# Shaping a minibinder against a Bacillota nucleotidyltransferase domain

A leucine sits in a loop of the target, just beyond a helix rich in aspartates, placing a greasy side chain close to negative charges. This mixed surface belongs to a nucleotidyltransferase domain-containing protein from Bacillota, and the starting design is a helical minibinder of 66 residues.

Target sequence: MEQAIWEELAEGMANILGDKLEAVILYGSYARGTQDAESDIDIALILRGKPDRNTADHLQDFLTDMDIKHGKLFSVVDIDADRFVRLQNVLPFYRNIQTEGVVLWKTA

Starting binder: MSFSREFRRELLRIFREARRRAGGDLEPVEREFERLLDRELGEDPDDERRKRRARRLFREVIDELR

Modelled complex:
Amino acid sequence: MEQAIWEELAEGMANILGDKLEAVILYGSYARGTQDAESDIDIALILRGKPDRNTADHLQDFLTDMDIKHGKLFSVVDIDADRFVRLQNVLPFYRNIQTEGVVLWKTA
Amino acid sequence: MSFSREFRRELLRIFREARRRAGGDLEPVEREFERLLDRELGEDPDDERRKRRARRLFREVIDELR
């Protein structure tokens, strides 16, 4: 079931990114429920600062493993947490994430 | 270095093709996989590690299909 996939994704990202991770947000066709068999899984990562090289490499390895395991492309964009808050009413892309996004994980 | 979205899409396409050919001739898929690595990754230490990891993953999938 897709819920198990979302939990696997969110837990893996949280383990890798630690305190830098503010939120994992599903958006696009999967968030709207309009996905088809060829749809990418669109993910916004809301981050506090840029991960170091080792963490970024680990995340890339994790995402590649997830792609192969689930036969779907996990299309991830990194968004700075402060920029997301400041520009949510300016940038249509950030507004769309806010209005239609499904929060898969959020820091306590 | 992070893999480009296009690289990951090509990699996924190759793994899908290998799965489609399960029980058949996988050599063309293996050649295509190596050509992708040679085209997209260089010879610096980081890319060599990534090639080794990708090859390990690909071999695991191929072994499951035999």

The leucine is target Leu73, and the helix runs through target Ala56 to Ile68. Neighboring strands contribute Phe74 to Asp78, and another loop supplies Asp40. The binder presents its N-terminal loop and its first and third helices to this site.

All structures here are computed, and every verdict on binding comes from a prediction of the interface, not a measurement. Each mutant carries one substitution in the binder and is compared with the parent sequence, the best design up to that point.

## R9H

R9H gives a predicted loss and is not kept. Arg9, on the binder's first helix, forms a salt bridge with target Asp40, whereas the histidine mutant cannot be placed reliably on the target. Histidine is shorter and mostly uncharged, so this position may need a long, positive side chain.

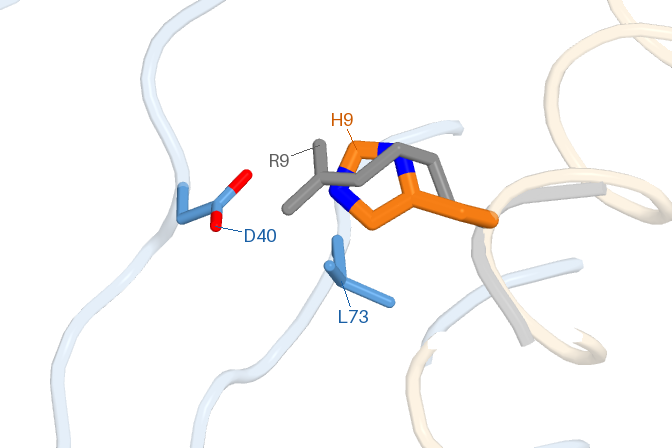
R9H beside target Asp40 and Leu73, with the old side chain gray, the new one orange and target residues blue. Here and below, any dashes link polar atoms that lie close in one sampled model; a bond that most other predictions lack is treated as absent in the text.

## S4D

S4D ranks far higher and becomes the parent sequence. Ser4, in the binder's N-terminal loop, has no consistent contact, and aspartate only grazes target Gln60. Elsewhere, binder Arg8 gains packing against target Leu63 and binder Arg9 against target Leu73, while binder Phe3 leaves Gln60. The new residue's own contact hardly explains so large a gain, which may come from a reseating of its neighbors.

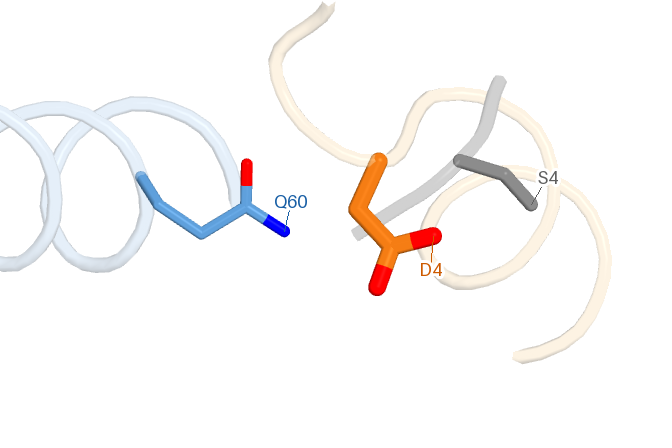
S4D near target Gln60.

## R8Q

The predicted loss for R8Q is large, and arginine stays. From the first helix, binder Arg8 lies against target Gln60, Leu63, Thr64 and Leu73, forms a salt bridge with Asp67 and hydrogen-bonds to the backbone of Phe74. Glutamine yields no trustworthy model of the complex. It can donate hydrogen bonds, but probably lacks the reach and charge this arrangement requires.

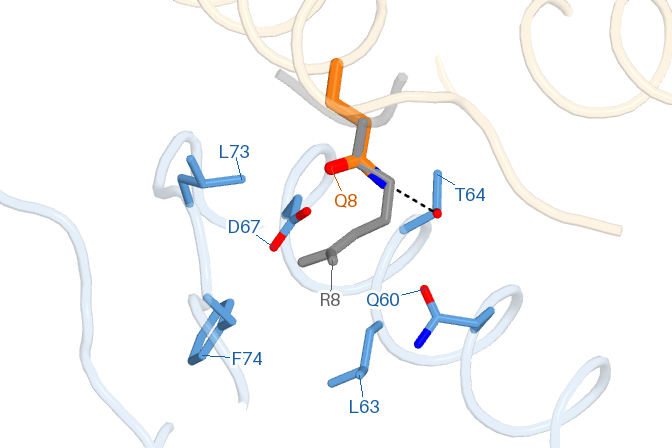
R8Q among target Gln60, Leu63, Thr64, Asp67, Leu73 and Phe74.

## L12F

L12F is computed to be strongly unfavorable and is discarded. Binder Leu12, a turn further along the first helix, rests on the target loop formed by Gly71, Lys72 and Leu73. With phenylalanine, the binder's placement becomes uncertain. Both residues are hydrophobic, which suggests that the loop needs a particular size and shape.

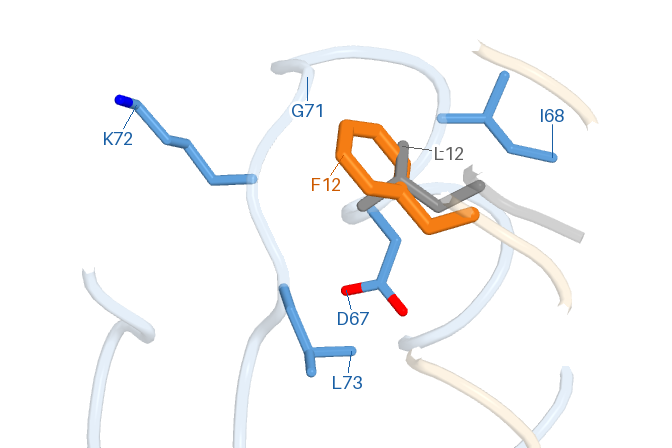
R-group change L12F beside target Asp67, Ile68, Gly71, Lys72 and Leu73.

## R16F

R16F ranks far lower, leaving the parent sequence unchanged. Arg16, on the binder's first helix, hydrogen-bonds to the backbone of target Gly71. Phenylalanine lies against the same glycine but cannot make that bond, and binder Leu12 picks up contact with target Ile68. The added packing seems a poor exchange for satisfying a polar backbone group.

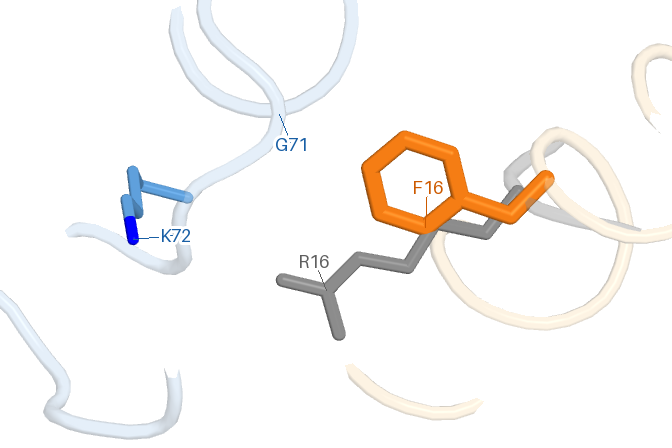
R16F next to target Gly71 and Lys72.

## L11R

A large predicted loss rules out L11R. Binder Leu11, also on the first helix, only brushes target Thr64 and Ile68, yet the arginine mutant has no dependable docked structure. Such light contacts do not explain the result. A long, charged side chain may crowd the interface or disturb the binder's own packing.

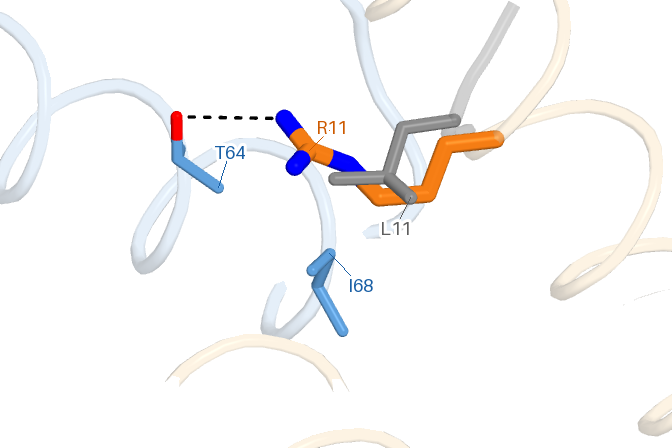
L11R near target Thr64 and Ile68.

## V61F

V61F is computed to be favorable and is carried forward. Val61, on the binder's third helix, scarcely reaches target Ile68, while phenylalanine packs against it. The larger hydrophobic side chain plausibly closes a gap, enough to outweigh the loss of a hydrogen bond from binder Arg19 to the backbone of Ile68.

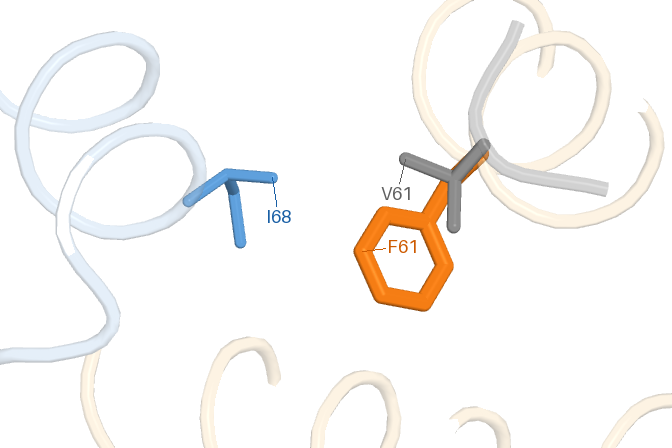
V61F facing target Ile68.

## F3Y

F3Y brings a large predicted gain and joins S4D+V61F in the parent sequence. Phe3, in the binder's N-terminal loop, has no lasting contact in the preceding design. Tyrosine nestles among target Ala56, Leu59, Gln60, Leu63, Val76 and Asp78, and hydrogen-bonds to Asp78. Binder Arg50 gives up its salt bridge with target Asp57.

The only chemical difference is a hydroxyl group. It likely secures the ring between the target's helix and strand, where a largely nonpolar patch ends in a carboxylate.

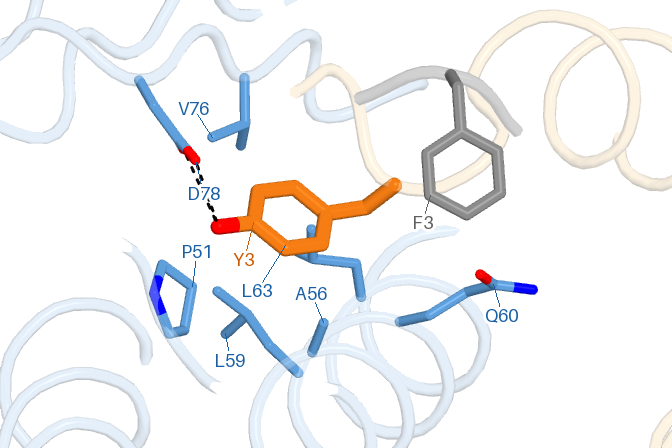
F3Y with target Pro51, Ala56, Leu59, Gln60, Leu63, Val76 and Asp78, the old binder superimposed on the new pose.

## Y3N

Y3N ranks far lower, so tyrosine remains. Asparagine at binder position 3 holds no persistent contact, giving up both the packing and the hydrogen bond to target Asp78. Taken with phenylalanine, this suggests that neither a ring nor a polar group suffices alone. Tyrosine supplies both.

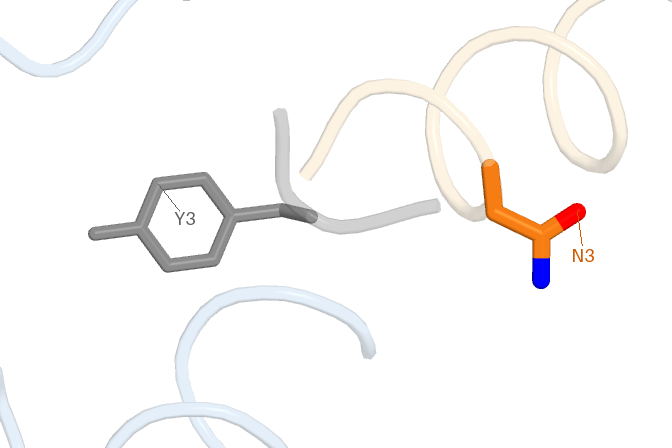
Y3N, with the old binder superimposed on the new pose.

## R9K

R9K ranks about level with the parent sequence, which is retained. Like Arg9, the binder's new lysine lies against target Leu73, but it does not bridge to Asp40. Binder Arg5 takes up that salt bridge and loses its packing on target Ser75. Unlike histidine, lysine preserves a long, positive side chain, and the neighboring arginine may cover the difference.

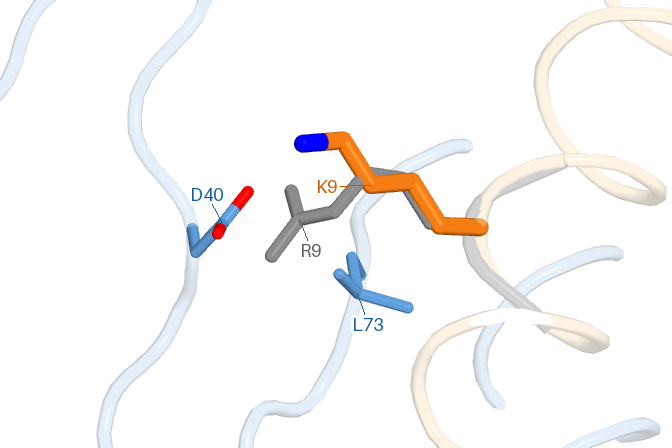
R9K beside target Asp40 and Leu73.

## L12A

L12A is rejected with a large predicted loss. Alanine removes most of the side chain that binder Leu12 sets against target Gly71, Lys72 and Leu73, and no reliable binding geometry emerges. Since the larger phenylalanine also ranks far lower, leucine appears closely matched to the space.

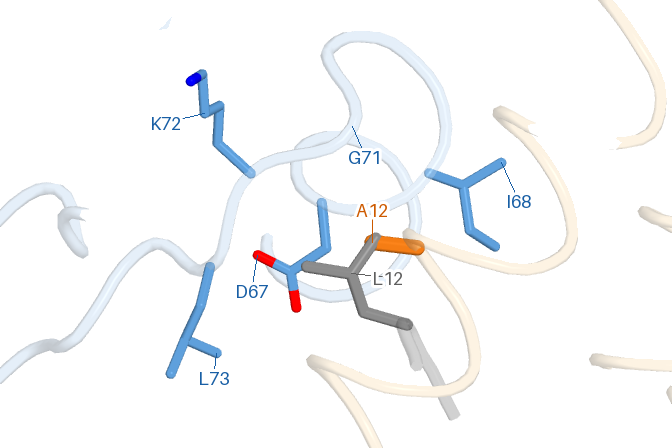
L12A beside target Asp67, Ile68, Gly71, Lys72 and Leu73.

## L57M

L57M is computed to be neutral and is not adopted. Leu57, on the binder's third helix, makes glancing contact with target Thr64 and Asp65, whereas the more flexible methionine packs on Thr64 and Ile68. Binder Phe15 and Phe61 already cover Ile68, which may leave little to gain.

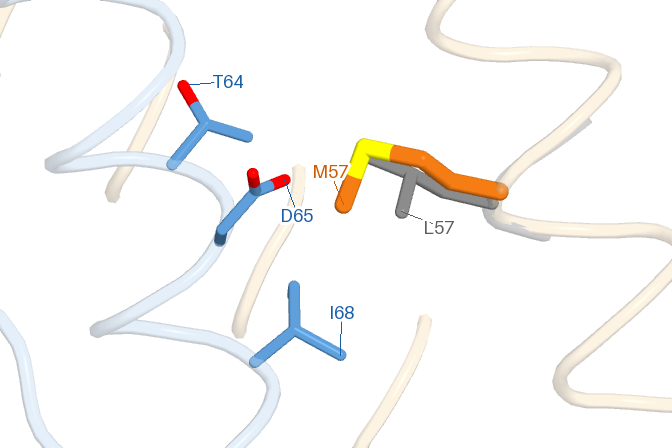
L57M near target Thr64, Asp65 and Ile68.

## M1H

The ranking hardly moves with M1H, and methionine stays. Met1, at the tip of the binder's N-terminal loop, packs on target Ala56 and forms a backbone-to-backbone hydrogen bond with Asp78. Histidine only skims Ala56, Val76, Val77 and Asp78. The terminal contacts therefore seem to contribute little.

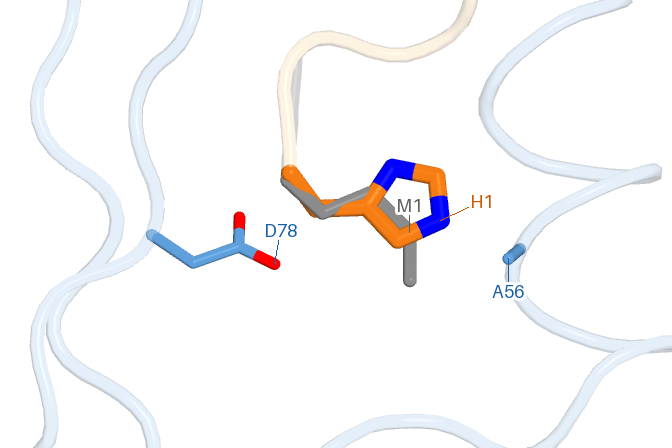
M1H near target Ala56 and Asp78.

## D4Q

D4Q gives neither a predicted gain nor a loss, so aspartate is kept. Glutamine at binder position 4 packs on target Gln60, which aspartate only grazes, and binder Arg50 regains its salt bridge with target Asp57. Evidently the earlier benefit of S4D does not require a negative charge, at least in this parent sequence.

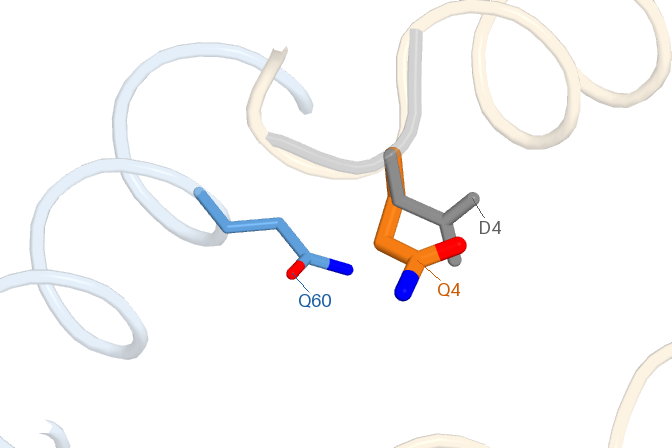
D4Q near target Gln60.

## F15L

F15L is computed to be highly unfavorable and is dropped. Leucine still packs on target Ile68 from the binder's first helix, as Phe15 does, but the whole binder shifts. Its Tyr3 loses contact with target Ala56 and the hydrogen bond to Asp78, and its Arg5 leaves target Leu73.

In exchange, binder Leu11 packs on target Ile68, and binder Arg16 packs on target Glu38 and hydrogen-bonds to its backbone. The bulk of Phe15 probably sets the helix in a position that lets distant contacts form.

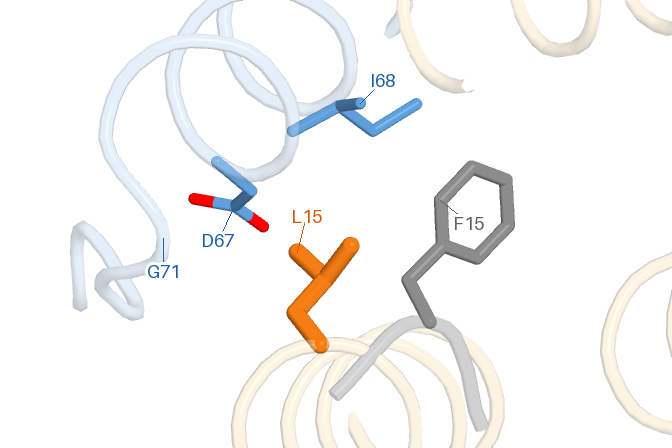
F15L beside target Asp67, Ile68 and Gly71.

## R8Y

R8Y ranks far below the parent sequence and is set aside. Binder Arg8 here packs on target Leu63, Thr64 and Leu73 while bonding to Asp67 and the Phe74 backbone. The tyrosine mutant has no well-defined position on the target. A rigid, neutral ring offers packing surface, but presumably cannot replace the charged tip.

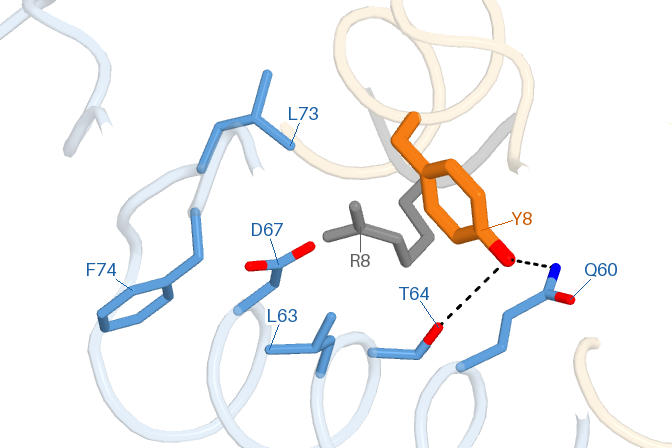
R8Y among target Gln60, Leu63, Thr64, Asp67, Leu73 and Phe74.

## R8E

R8E incurs a large predicted loss and is not retained. Glutamate reverses the binder charge that pairs with target Asp67, cannot donate a hydrogen bond to the Phe74 backbone, and leaves the docking unresolved. Repulsion may contribute, but neutral replacements also rank far lower, so losing arginine's interactions is the simpler explanation.

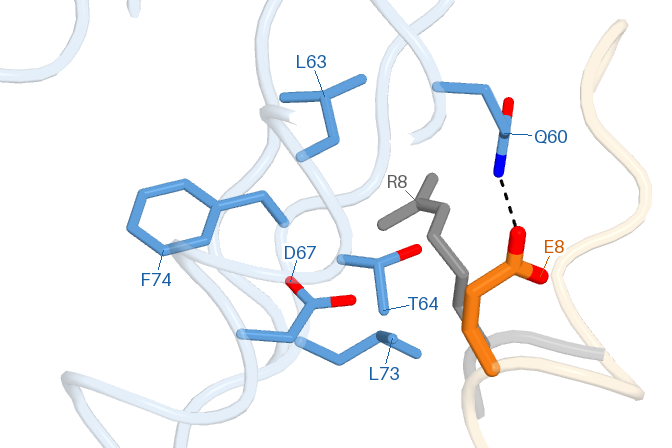
R8E among target Gln60, Leu63, Thr64, Asp67, Leu73 and Phe74.

## D4N

With D4N the prediction is essentially unchanged, and the parent sequence stands. Asparagine at binder position 4 packs on target Gln60, and the salt bridge between binder Arg50 and target Asp57 returns. As with glutamine, these extra contacts bring no clear advantage. Why serine ranks so much lower than aspartate remains uncertain.

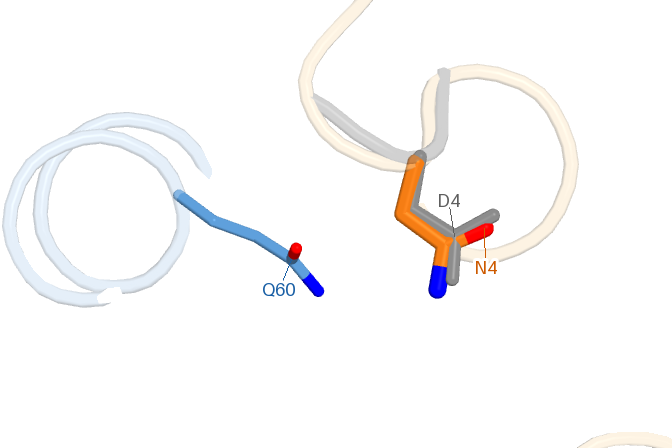
D4N near target Gln60.

## R8L

R8L is computed to be very unfavorable, and binder Arg8 is kept. Leucine could suit target Leu63 and Leu73, but offers nothing to Asp67 or the Phe74 backbone, and the model finds no credible placement. The position seems to need arginine's combination of a long nonpolar stem and a positive, hydrogen-bonding tip.

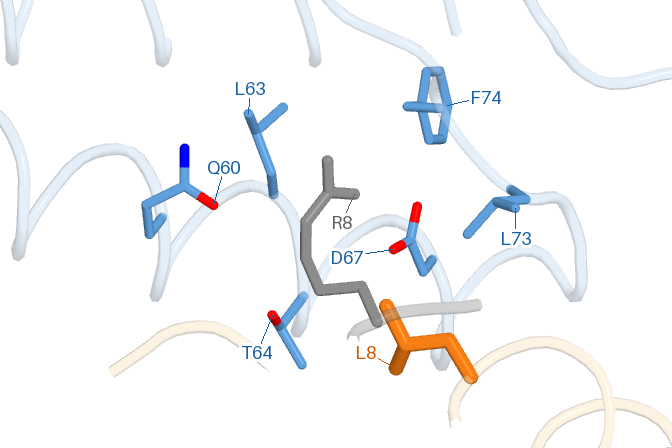
R8L among target Gln60, Leu63, Thr64, Asp67, Leu73 and Phe74.

## The resulting design

The best design is F3Y+S4D+V61F. It ranks far higher than the starting binder, and its interface is predicted with confidence.

Final binder: MSYDREFRRELLRIFREARRRAGGDLEPVEREFERLLDRELGEDPDDERRKRRARRLFREFIDELR

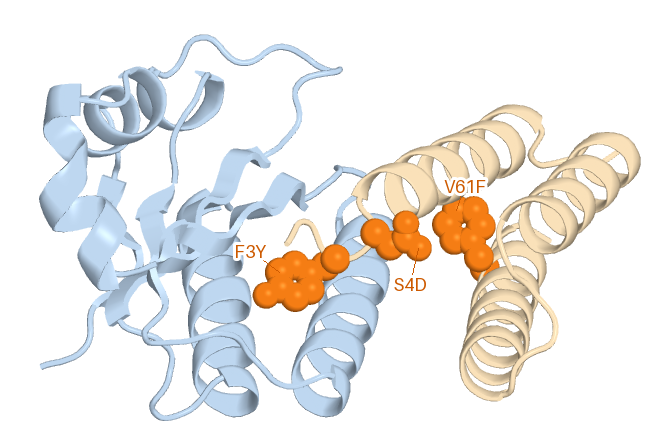
The final complex, with the target pale blue, the binder pale orange and the side chains that differ from the start as orange spheres.

## What the target wants from a binder

The predictions favor a first helix with closely fitted side chains. Binder position 8 calls for arginine, joining target Asp67 to the Phe74 backbone. Position 12 favors leucine against the loop from target Gly71 to Leu73, and position 16 a hydrogen-bond donor such as arginine for the Gly71 backbone. Position 9 accepts arginine or lysine. Around target Ile68, phenylalanine is preferred at binder positions 15 and 61.

In the binder's N-terminal loop, the predictions favor tyrosine at position 3, with its ring between the target's helix and strand and its hydroxyl at Asp78. Position 4 prefers aspartate to serine, with asparagine and glutamine doing about as well as aspartate. Positions 1 and 57 tolerate the substitutions tried. The third helix also pairs binder Asp46 with target Arg53, and binder Arg49 and Arg53 with target Asp61, though no mutant tests these positions.

The changes to avoid, by these predictions, are replacing binder Arg8, resizing Leu12, shrinking Tyr3 or Phe15, and placing histidine at 9, arginine at 11 or phenylalanine at 16. Extra contacts alone do not ensure a predicted gain, especially when they cost a well-placed hydrogen bond or shift the binder.